Editing a nanobody against a Propionibacterium protein

The target is the dinitrogenase iron-molybdenum cofactor protein from Propionibacterium, or possibly one domain of it.

Target sequence: MTENTSTTAGRRVVALALTADGAPCGLGRAPRMAVAAVEDGRIADWRVAETDWDVLHDQGGHGQHHARIVRFMRENGVDVAAAGHMGPPMVNTLDKLGLAVVTGVPSDMDAEQAVLAVVERLVEG

Starting nanobody, numbered sequentially rather than by an antibody scheme: QLQLVESGGGLVQAGGSMRLSCAASRNINRMILGWHRQAPGKQRELVAKIVRGGTDYADSVKGRFTISRDNTKNTVYLQMNSLKVEDTAVYYCAAIDVSTLRRYWGQGTQVTVSS

Backbone model:
Amino acid sequence: MTENTSTTAGRRVVALALTADGAPCGLGRAPRMAVAAVEDGRIADWRVAETDWDVLHDQGGHGQHHARIVRFMRENGVDVAAAGHMGPPMVNTLDKLGLAVVTGVPSDMDAEQAVLAVVERLVEG
Amino acid sequence: QLQLVESGGGLVQAGGSMRLSCAASRNINRMILGWHRQAPGKQRELVAKIVRGGTDYADSVKGRFTISRDNTKNTVYLQMNSLKVEDTAVYYCAAIDVSTLRRYWGQGTQVTVSS
């Protein structure tokens, strides 16, 4: 898997935790993840991965599930992890891995708008 | 808090033009701005938005509607040309404050297109 360097060129890959119905939600049990490439304030690529994290979260230890989430982020070249909520240990882990972390994404925000807002929040004006 | 106040709606004949304005109560430089509409019996839908990379439009209005902004006046506009009866709706100004991820709506303005 080739790492993406978009964070230095203004292109970012955002992972956003989604409910089954496509609304932003908490990361740990998210059944779906949007993975979107954003360039110049526009979505350049958009896909949704089915995760089974709502089931897998309760199987095995917390460390195993954290590793599963980290693997997802790395395999998909994620620069920004976004969710309605993340536990502090996961936030710390993703931050130490060099990802930008954005929490507090409203559950009633359209997912594509949420991705764009997340990226714009991180862009220096 | 952000307040958004729409103006410019009303009655217009099919084929006509109308310009909507949305005055914001504070600086809009760090906001994602857009217009939505809700026709009777339908869900609210995105009509147009301004992002850093340009403007985006719903397919049903492409080539007829133009969204723009004036940051010095904290105002967002929607120029609507070649209006159709199907464009009849309440139009809402929307803003997302990127620093807080909060979304704000105006109270809406009625646009009625008669044949």

All structures and binding effects described here were computed, and it would take experiments to confirm them.

The first trial put serine in place of Arg103, in the binder's CDR3 loop, and was predicted to boost binding greatly. The arginine had only grazed the target's Met109, Asp110 and Gln113, forming no salt bridge despite the nearby acid. Serine made no lasting contact at all, so the gain probably came from removing a long, charged side chain that fitted poorly. This design became the incumbent, the running best on which further edits were made.

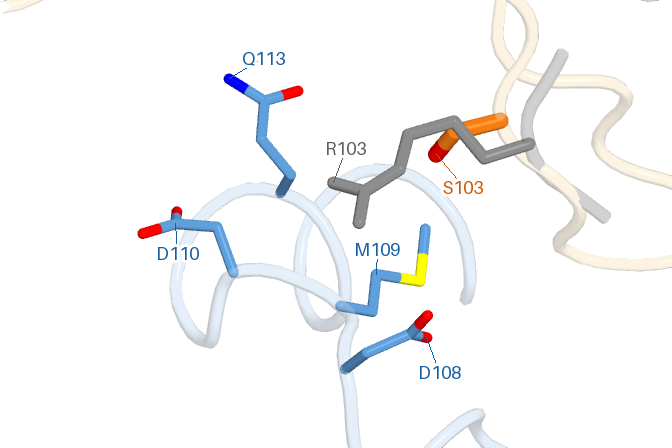
Serine (new, orange) in place of binder Arg103 (old, gray), with target Asp108, Met109, Asp110 and Gln113 in blue. Dashes in these pictures mark polar contacts in a single prediction; some don't hold up in repeat predictions, and the text doesn't count them.

The second trial combined tyrosine in place of Ile32, in CDR1, with glutamate in place of Gly53, in CDR2. The pair was predicted to boost binding, and both edits were carried forward. Isoleucine had rested against Leu116, Ala117 and Glu120 on a target helix. Tyrosine covered these, reached target Gln113, and hydrogen-bonded to Glu120 and the backbone of Leu116. The glutamate exchanged glycine's backbone hydrogen bond with target Asp40 for contact with target Arg42.

The binder also shifted on the target. Its Leu46 met target Asp110 and its Lys49 formed a salt bridge with target Glu112, while its Arg30 lost hydrogen bonds to the target backbone. This trial alone could not divide the credit between the edits.

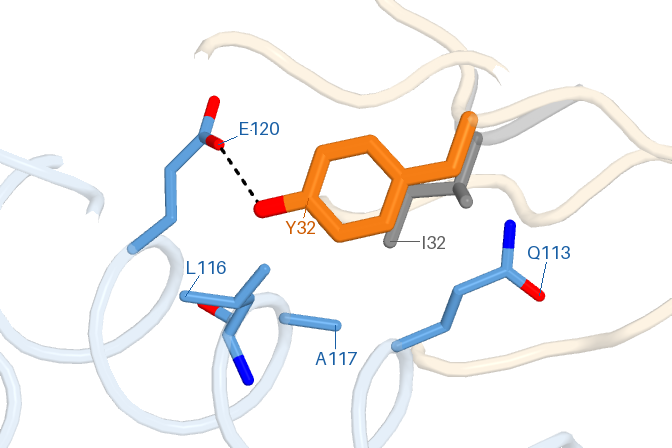
Tyrosine in place of binder Ile32, with the old binder laid onto the new pose, beside target Gln113, Leu116, Ala117 and Glu120.

Tyrosine in place of the binder's Val51, in the third trial, was predicted to diminish binding sharply. This CDR2 valine had nestled against the target's Gln113 and Leu116. The edited binder could not be placed reliably, so there were no new contacts to interpret, though a large ring may simply have lacked room.

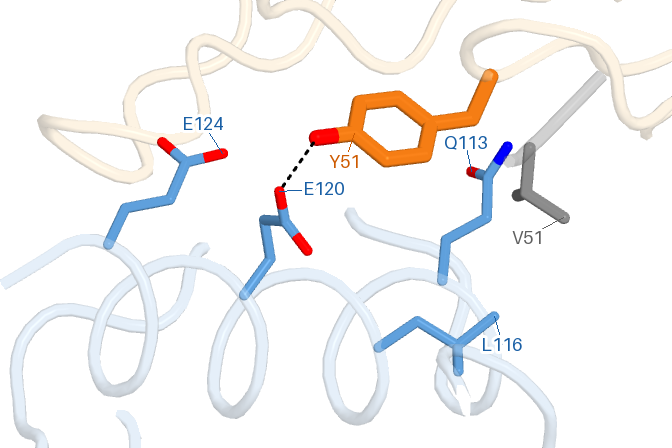
Tyrosine in place of binder Val51, with target Gln113, Leu116, Glu120 and Glu124.

The fourth trial tested asparagine in place of the binder's Tyr32, an edit predicted to diminish binding severely. No dependable arrangement of the complex emerged. Asparagine can form hydrogen bonds, but it is much shorter than tyrosine and presumably could not reproduce the ring's broad contact with the target helix.

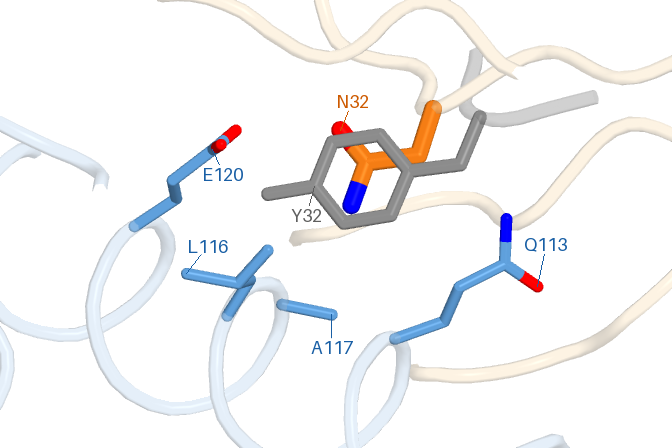
Asparagine in place of binder Tyr32, with target Gln113, Leu116, Ala117 and Glu120.

In the fifth trial the binder received phenylalanine in place of Tyr32 and arginine in place of Lys49. Together they were predicted to diminish binding greatly. Phenylalanine, which is tyrosine without the hydroxyl, still lay against target Leu116, Ala117 and Glu120 but lost the hydrogen bonds and the contact with Gln113. In CDR2, lysine had formed salt bridges with target Asp110 and Glu112, whereas arginine only brushed the surface. Keeping the positive charge was therefore not enough to keep those pairings, although either edit could have contributed to the decline.

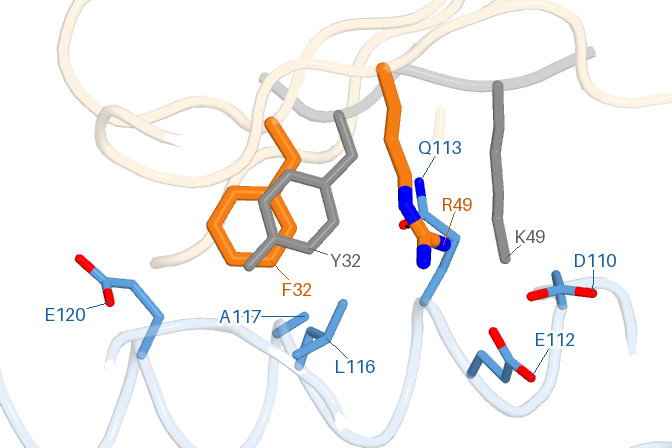
Phenylalanine and arginine in place of binder Tyr32 and Lys49, with target Asp110, Glu112, Gln113, Leu116, Ala117 and Glu120.

The sixth trial paired glutamine in place of Arg30 with phenylalanine in place of Tyr32, both in CDR1, and was predicted to diminish binding. Glutamine gave up arginine's salt bridge with target Glu124 and found no steady partner. Phenylalanine again kept most of the ring's packing without the hydrogen bonds. The shared losses in these two trials suggested a role for the hydroxyl, but neither tested it alone.

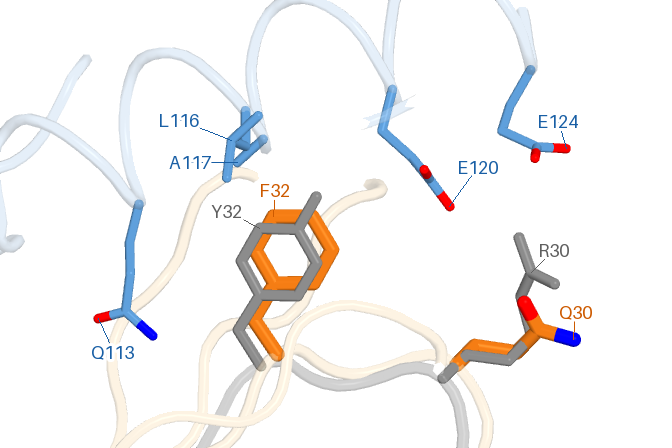
Glutamine and phenylalanine in place of binder Arg30 and Tyr32, with target Gln113, Leu116, Ala117, Glu120 and Glu124.

For the seventh trial, alanine went in place of the binder's Ser103, which was predicted to diminish binding. In the incumbent's shifted pose, the serine had acquired a hydrogen bond to target Asp108. Alanine had no hydroxyl to offer and only skimmed target Pro106, Asp108 and Met109. It seemed to surrender a polar contact while being too small to compensate through packing.

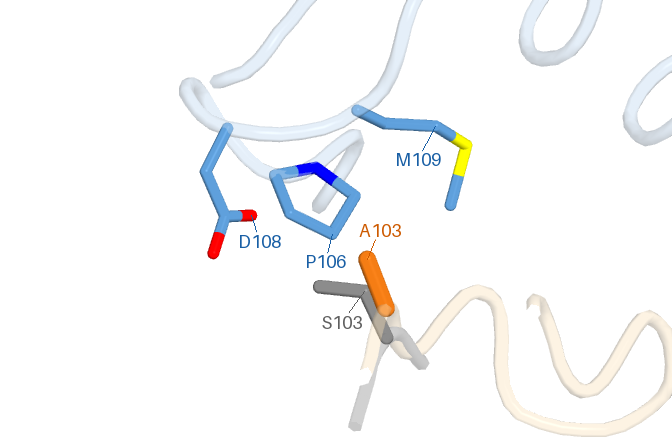
Alanine in place of binder Ser103, with target Pro106, Asp108 and Met109.

Asparagine in place of Ile96, in CDR3, was the eighth trial, and it was predicted to diminish binding strongly. Isoleucine had pressed against the target's Met109 and Gln113. Asparagine stayed on Met109 and even hydrogen-bonded to Gln113, but nearby binder residues Val98 and Ser99 lost contacts with target Arg121. A new hydrogen bond apparently did not repay the loss of a hydrophobic side chain, perhaps because burying an amide means stripping water from it.

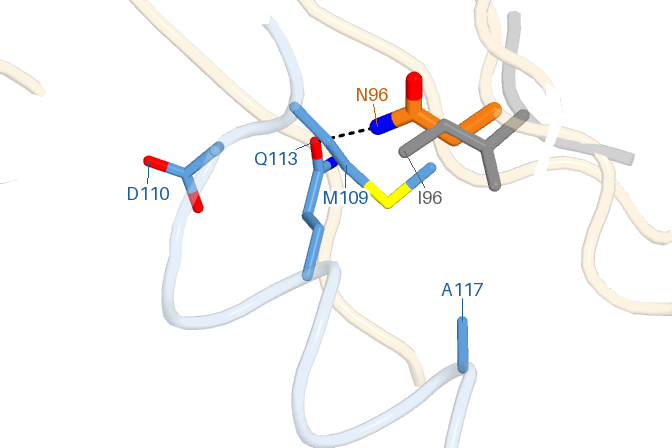
Asparagine in place of binder Ile96, with target Met109, Asp110, Gln113 and Ala117.

The ninth trial, with arginine in place of the binder's Val51, was predicted to diminish binding greatly. Arginine retained valine's contact with target Leu116, lost that with Gln113, and found no salt bridge. The binder's Glu53 also came away from target Arg42. Together with the earlier tyrosine result, this suggested that position 51 suited a compact side chain.

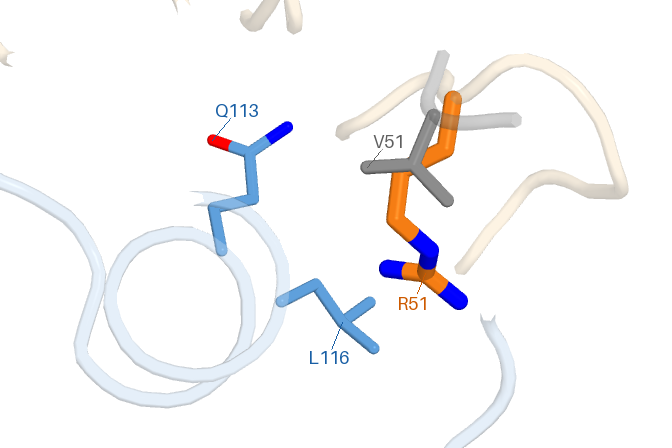
Arginine in place of binder Val51, with target Gln113 and Leu116.

In the tenth trial, tyrosine in place of the binder's Ser103 was predicted to diminish binding steeply. The ring lay against target Asp108 and Met109, but serine's hydrogen bond to Asp108 was gone. The contacts alone did not explain so large a loss, though tyrosine may have been too bulky beside this target loop. The design from the second trial remained the incumbent.

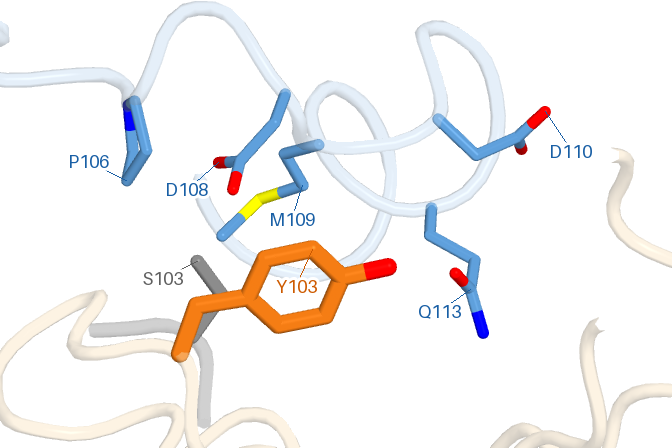
Tyrosine in place of binder Ser103, with target Pro106, Asp108, Met109, Asp110 and Gln113.

The eleventh trial put valine in place of the binder's Ser103 and was predicted to boost binding. Valine also exchanged the hydrogen bond for packing against target Asp108 and Met109. Elsewhere, binder Tyr32 gained a hydrogen bond to the backbone of target Ala117, while binder Glu53 and Leu101 lost touch with target Arg42 and Val118, respectively. Size offered a plausible explanation, since valine supplies more nonpolar surface than alanine without the bulk of tyrosine or the length and charge of arginine. This design became the incumbent.

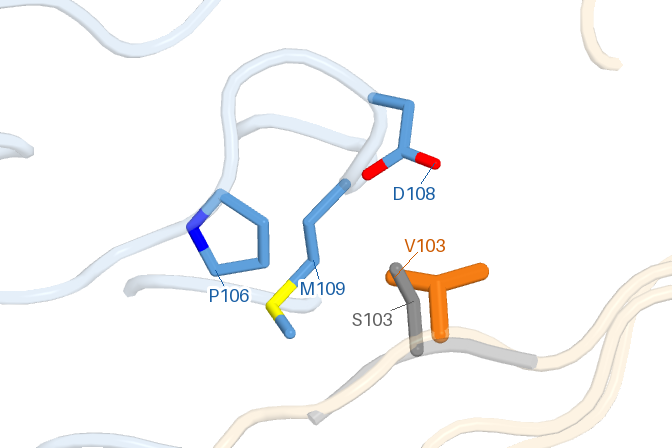
Valine in place of binder Ser103, with target Pro106, Asp108 and Met109.

Isoleucine in place of the binder's Tyr32 restored the starting residue in the twelfth trial, and was predicted to diminish binding greatly. It still touched target Leu116, Ala117 and Glu120, but the hydrogen bonds and the Gln113 contact disappeared. Farther away, binder Lys49 lost its salt bridges to target Asp110 and Glu112, and binder Leu46 left Asp110. Because the binder kept Glu53, this trial isolated the tyrosine's value and suggested that it supported the pose adopted in the second trial.

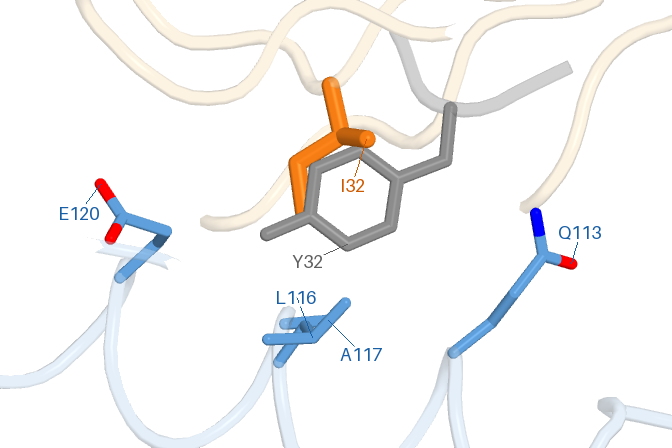
Isoleucine in place of binder Tyr32, with target Gln113, Leu116, Ala117 and Glu120.

The thirteenth trial introduced lysine in place of the binder's Val103, an edit predicted to diminish binding severely. Where valine had fitted against target Asp108 and Met109, lysine left the binder without a trustworthy pose. As with the starting arginine, a long, positive side chain seemed unsuitable here despite the acidic target residues nearby.

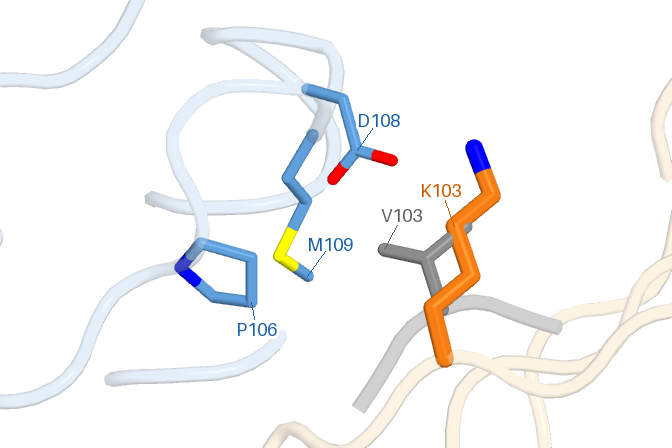
Lysine in place of binder Val103, with target Pro106, Asp108 and Met109.

With proline in place of the binder's Tyr32, the fourteenth trial was predicted to diminish binding sharply. Tyrosine's packing and hydrogen bonds along the helix gave way to a faint touch on target Gln113. Proline has little reach and no hydrogen-bond donor, and its constrained backbone may also have disturbed CDR1.

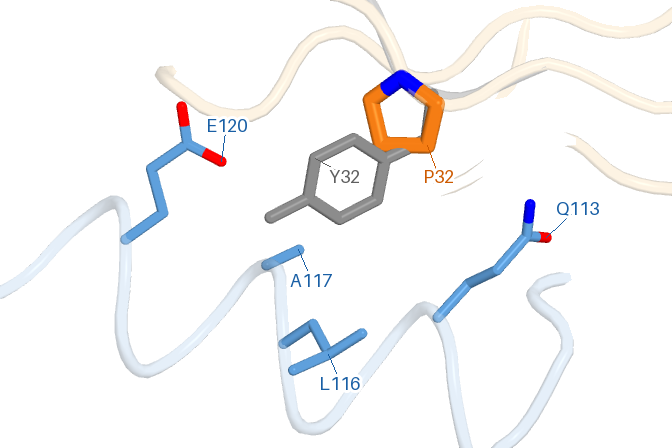
Proline in place of binder Tyr32, with target Gln113, Leu116, Ala117 and Glu120.

The fifteenth trial made two CDR3 edits, tryptophan in place of Ile96 and tyrosine in place of Val98, which together were predicted to diminish binding greatly. Tryptophan kept contact with target Met109 and Gln113 and added Asp110. The new tyrosine kept valine's contacts with target Ala117 and Glu120 but lost Arg121. Meanwhile, binder Tyr32 lost its hold on target Glu120 and its hydrogen bond to the Ala117 backbone. The added bulk may have displaced it from the helix, though neither edit could be blamed individually.

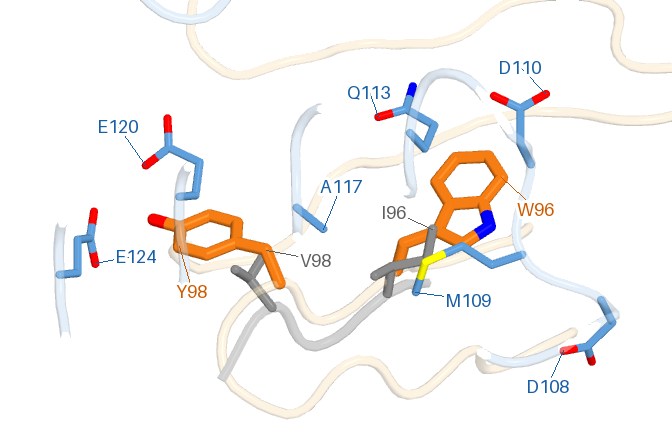
Tryptophan and tyrosine in place of binder Ile96 and Val98, with target residues including Met109, Asp110, Gln113, Ala117 and Glu120.

In the sixteenth trial the binder took isoleucine in place of Tyr32 and serine in place of Val103, a combination predicted to diminish binding. Isoleucine reached only target Leu116 and Ala117, and serine scarcely met target Met109. Binder Lys49 again lost its salt bridges, while binder Arg30 recovered its original hydrogen bonds to the backbone of target Glu120 and Val123. That partial return to the starting arrangement might explain why the decline was milder than with isoleucine alone, and it hinted that valine's advantage depended on the pose.

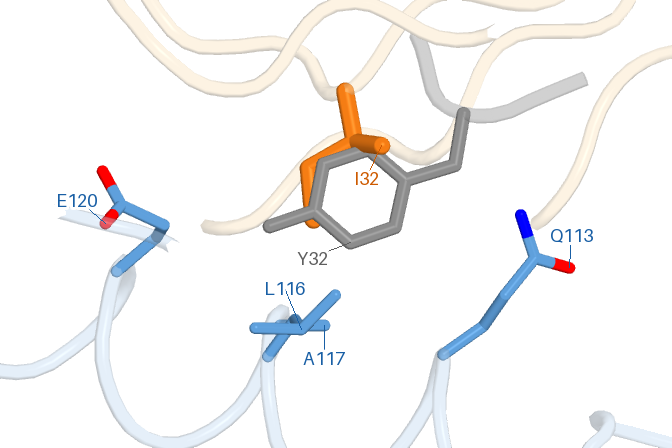
Isoleucine in place of binder Tyr32, beside target Gln113, Leu116, Ala117 and Glu120.

Valine in place of Tyr32 and serine in place of Val103 were the binder's edits in the seventeenth trial, and they were predicted to diminish binding strongly. The new valine touched target Gln113, Leu116 and Ala117 but missed Glu120 and made no hydrogen bonds. Serine only grazed target Asp108, and binder Lys49 lost its salt bridge to target Asp110. Fresh packing by the binder's Leu46, Lys49 and Val51 apparently did not offset these combined losses.

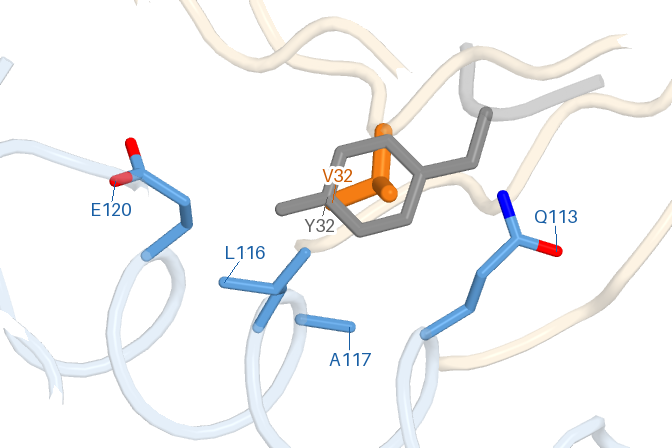
Valine in place of binder Tyr32, with target Gln113, Leu116, Ala117 and Glu120.

The best design overall came from the eleventh trial. It carried tyrosine in place of Ile32, glutamate in place of Gly53 and valine in place of Arg103. Together these edits were predicted to boost binding greatly over the starting nanobody, and the interface was modelled with confidence.

Final sequence: QLQLVESGGGLVQAGGSMRLSCAASRNINRMYLGWHRQAPGKQRELVAKIVREGTDYADSVKGRFTISRDNTKNTVYLQMNSLKVEDTAVYYCAAIDVSTLRVYWGQGTQVTVSS

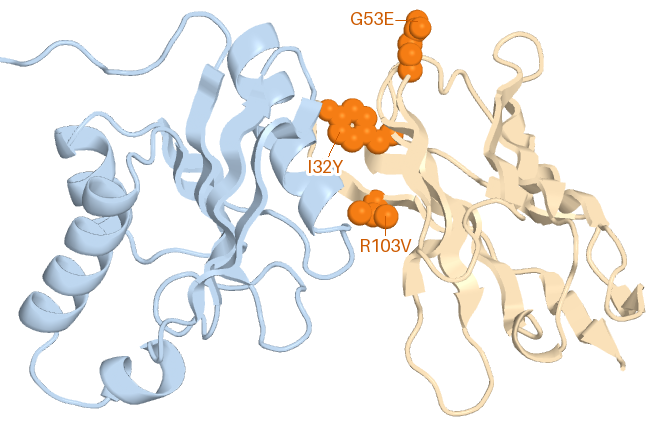
The whole final complex, with the target pale blue, the binder pale orange and the side chains that differ from the start as orange spheres.

The predictions favored a binder that covered the target's helix from Glu112 to Glu124 and the preceding loop at Asp108 to Asp110. Binder position 32 called for tyrosine, which combined broad packing with hydrogen bonds to the helix. Around it, aliphatic side chains at binder Val51, Ile96, Val98 and Leu101 lay along the helix, while Val103 and the framework's Leu46 and Trp105 met the loop. Positive charge suited places where it could pair directly, with binder Lys49 meeting target Asp110 and Glu112, and binder Arg52 meeting target Glu120 and Glu124. The binder's Glu53 ended with no steady contact, and its own contribution remained uncertain.

On the binder, the predictions disfavored replacing Tyr32, putting large side chains at position 51, making position 96 polar, or adding aromatic bulk at 96 and 98 together. At position 103 they argued against long cations and a large ring, and with Tyr32 present they favored a small, branched, nonpolar side chain.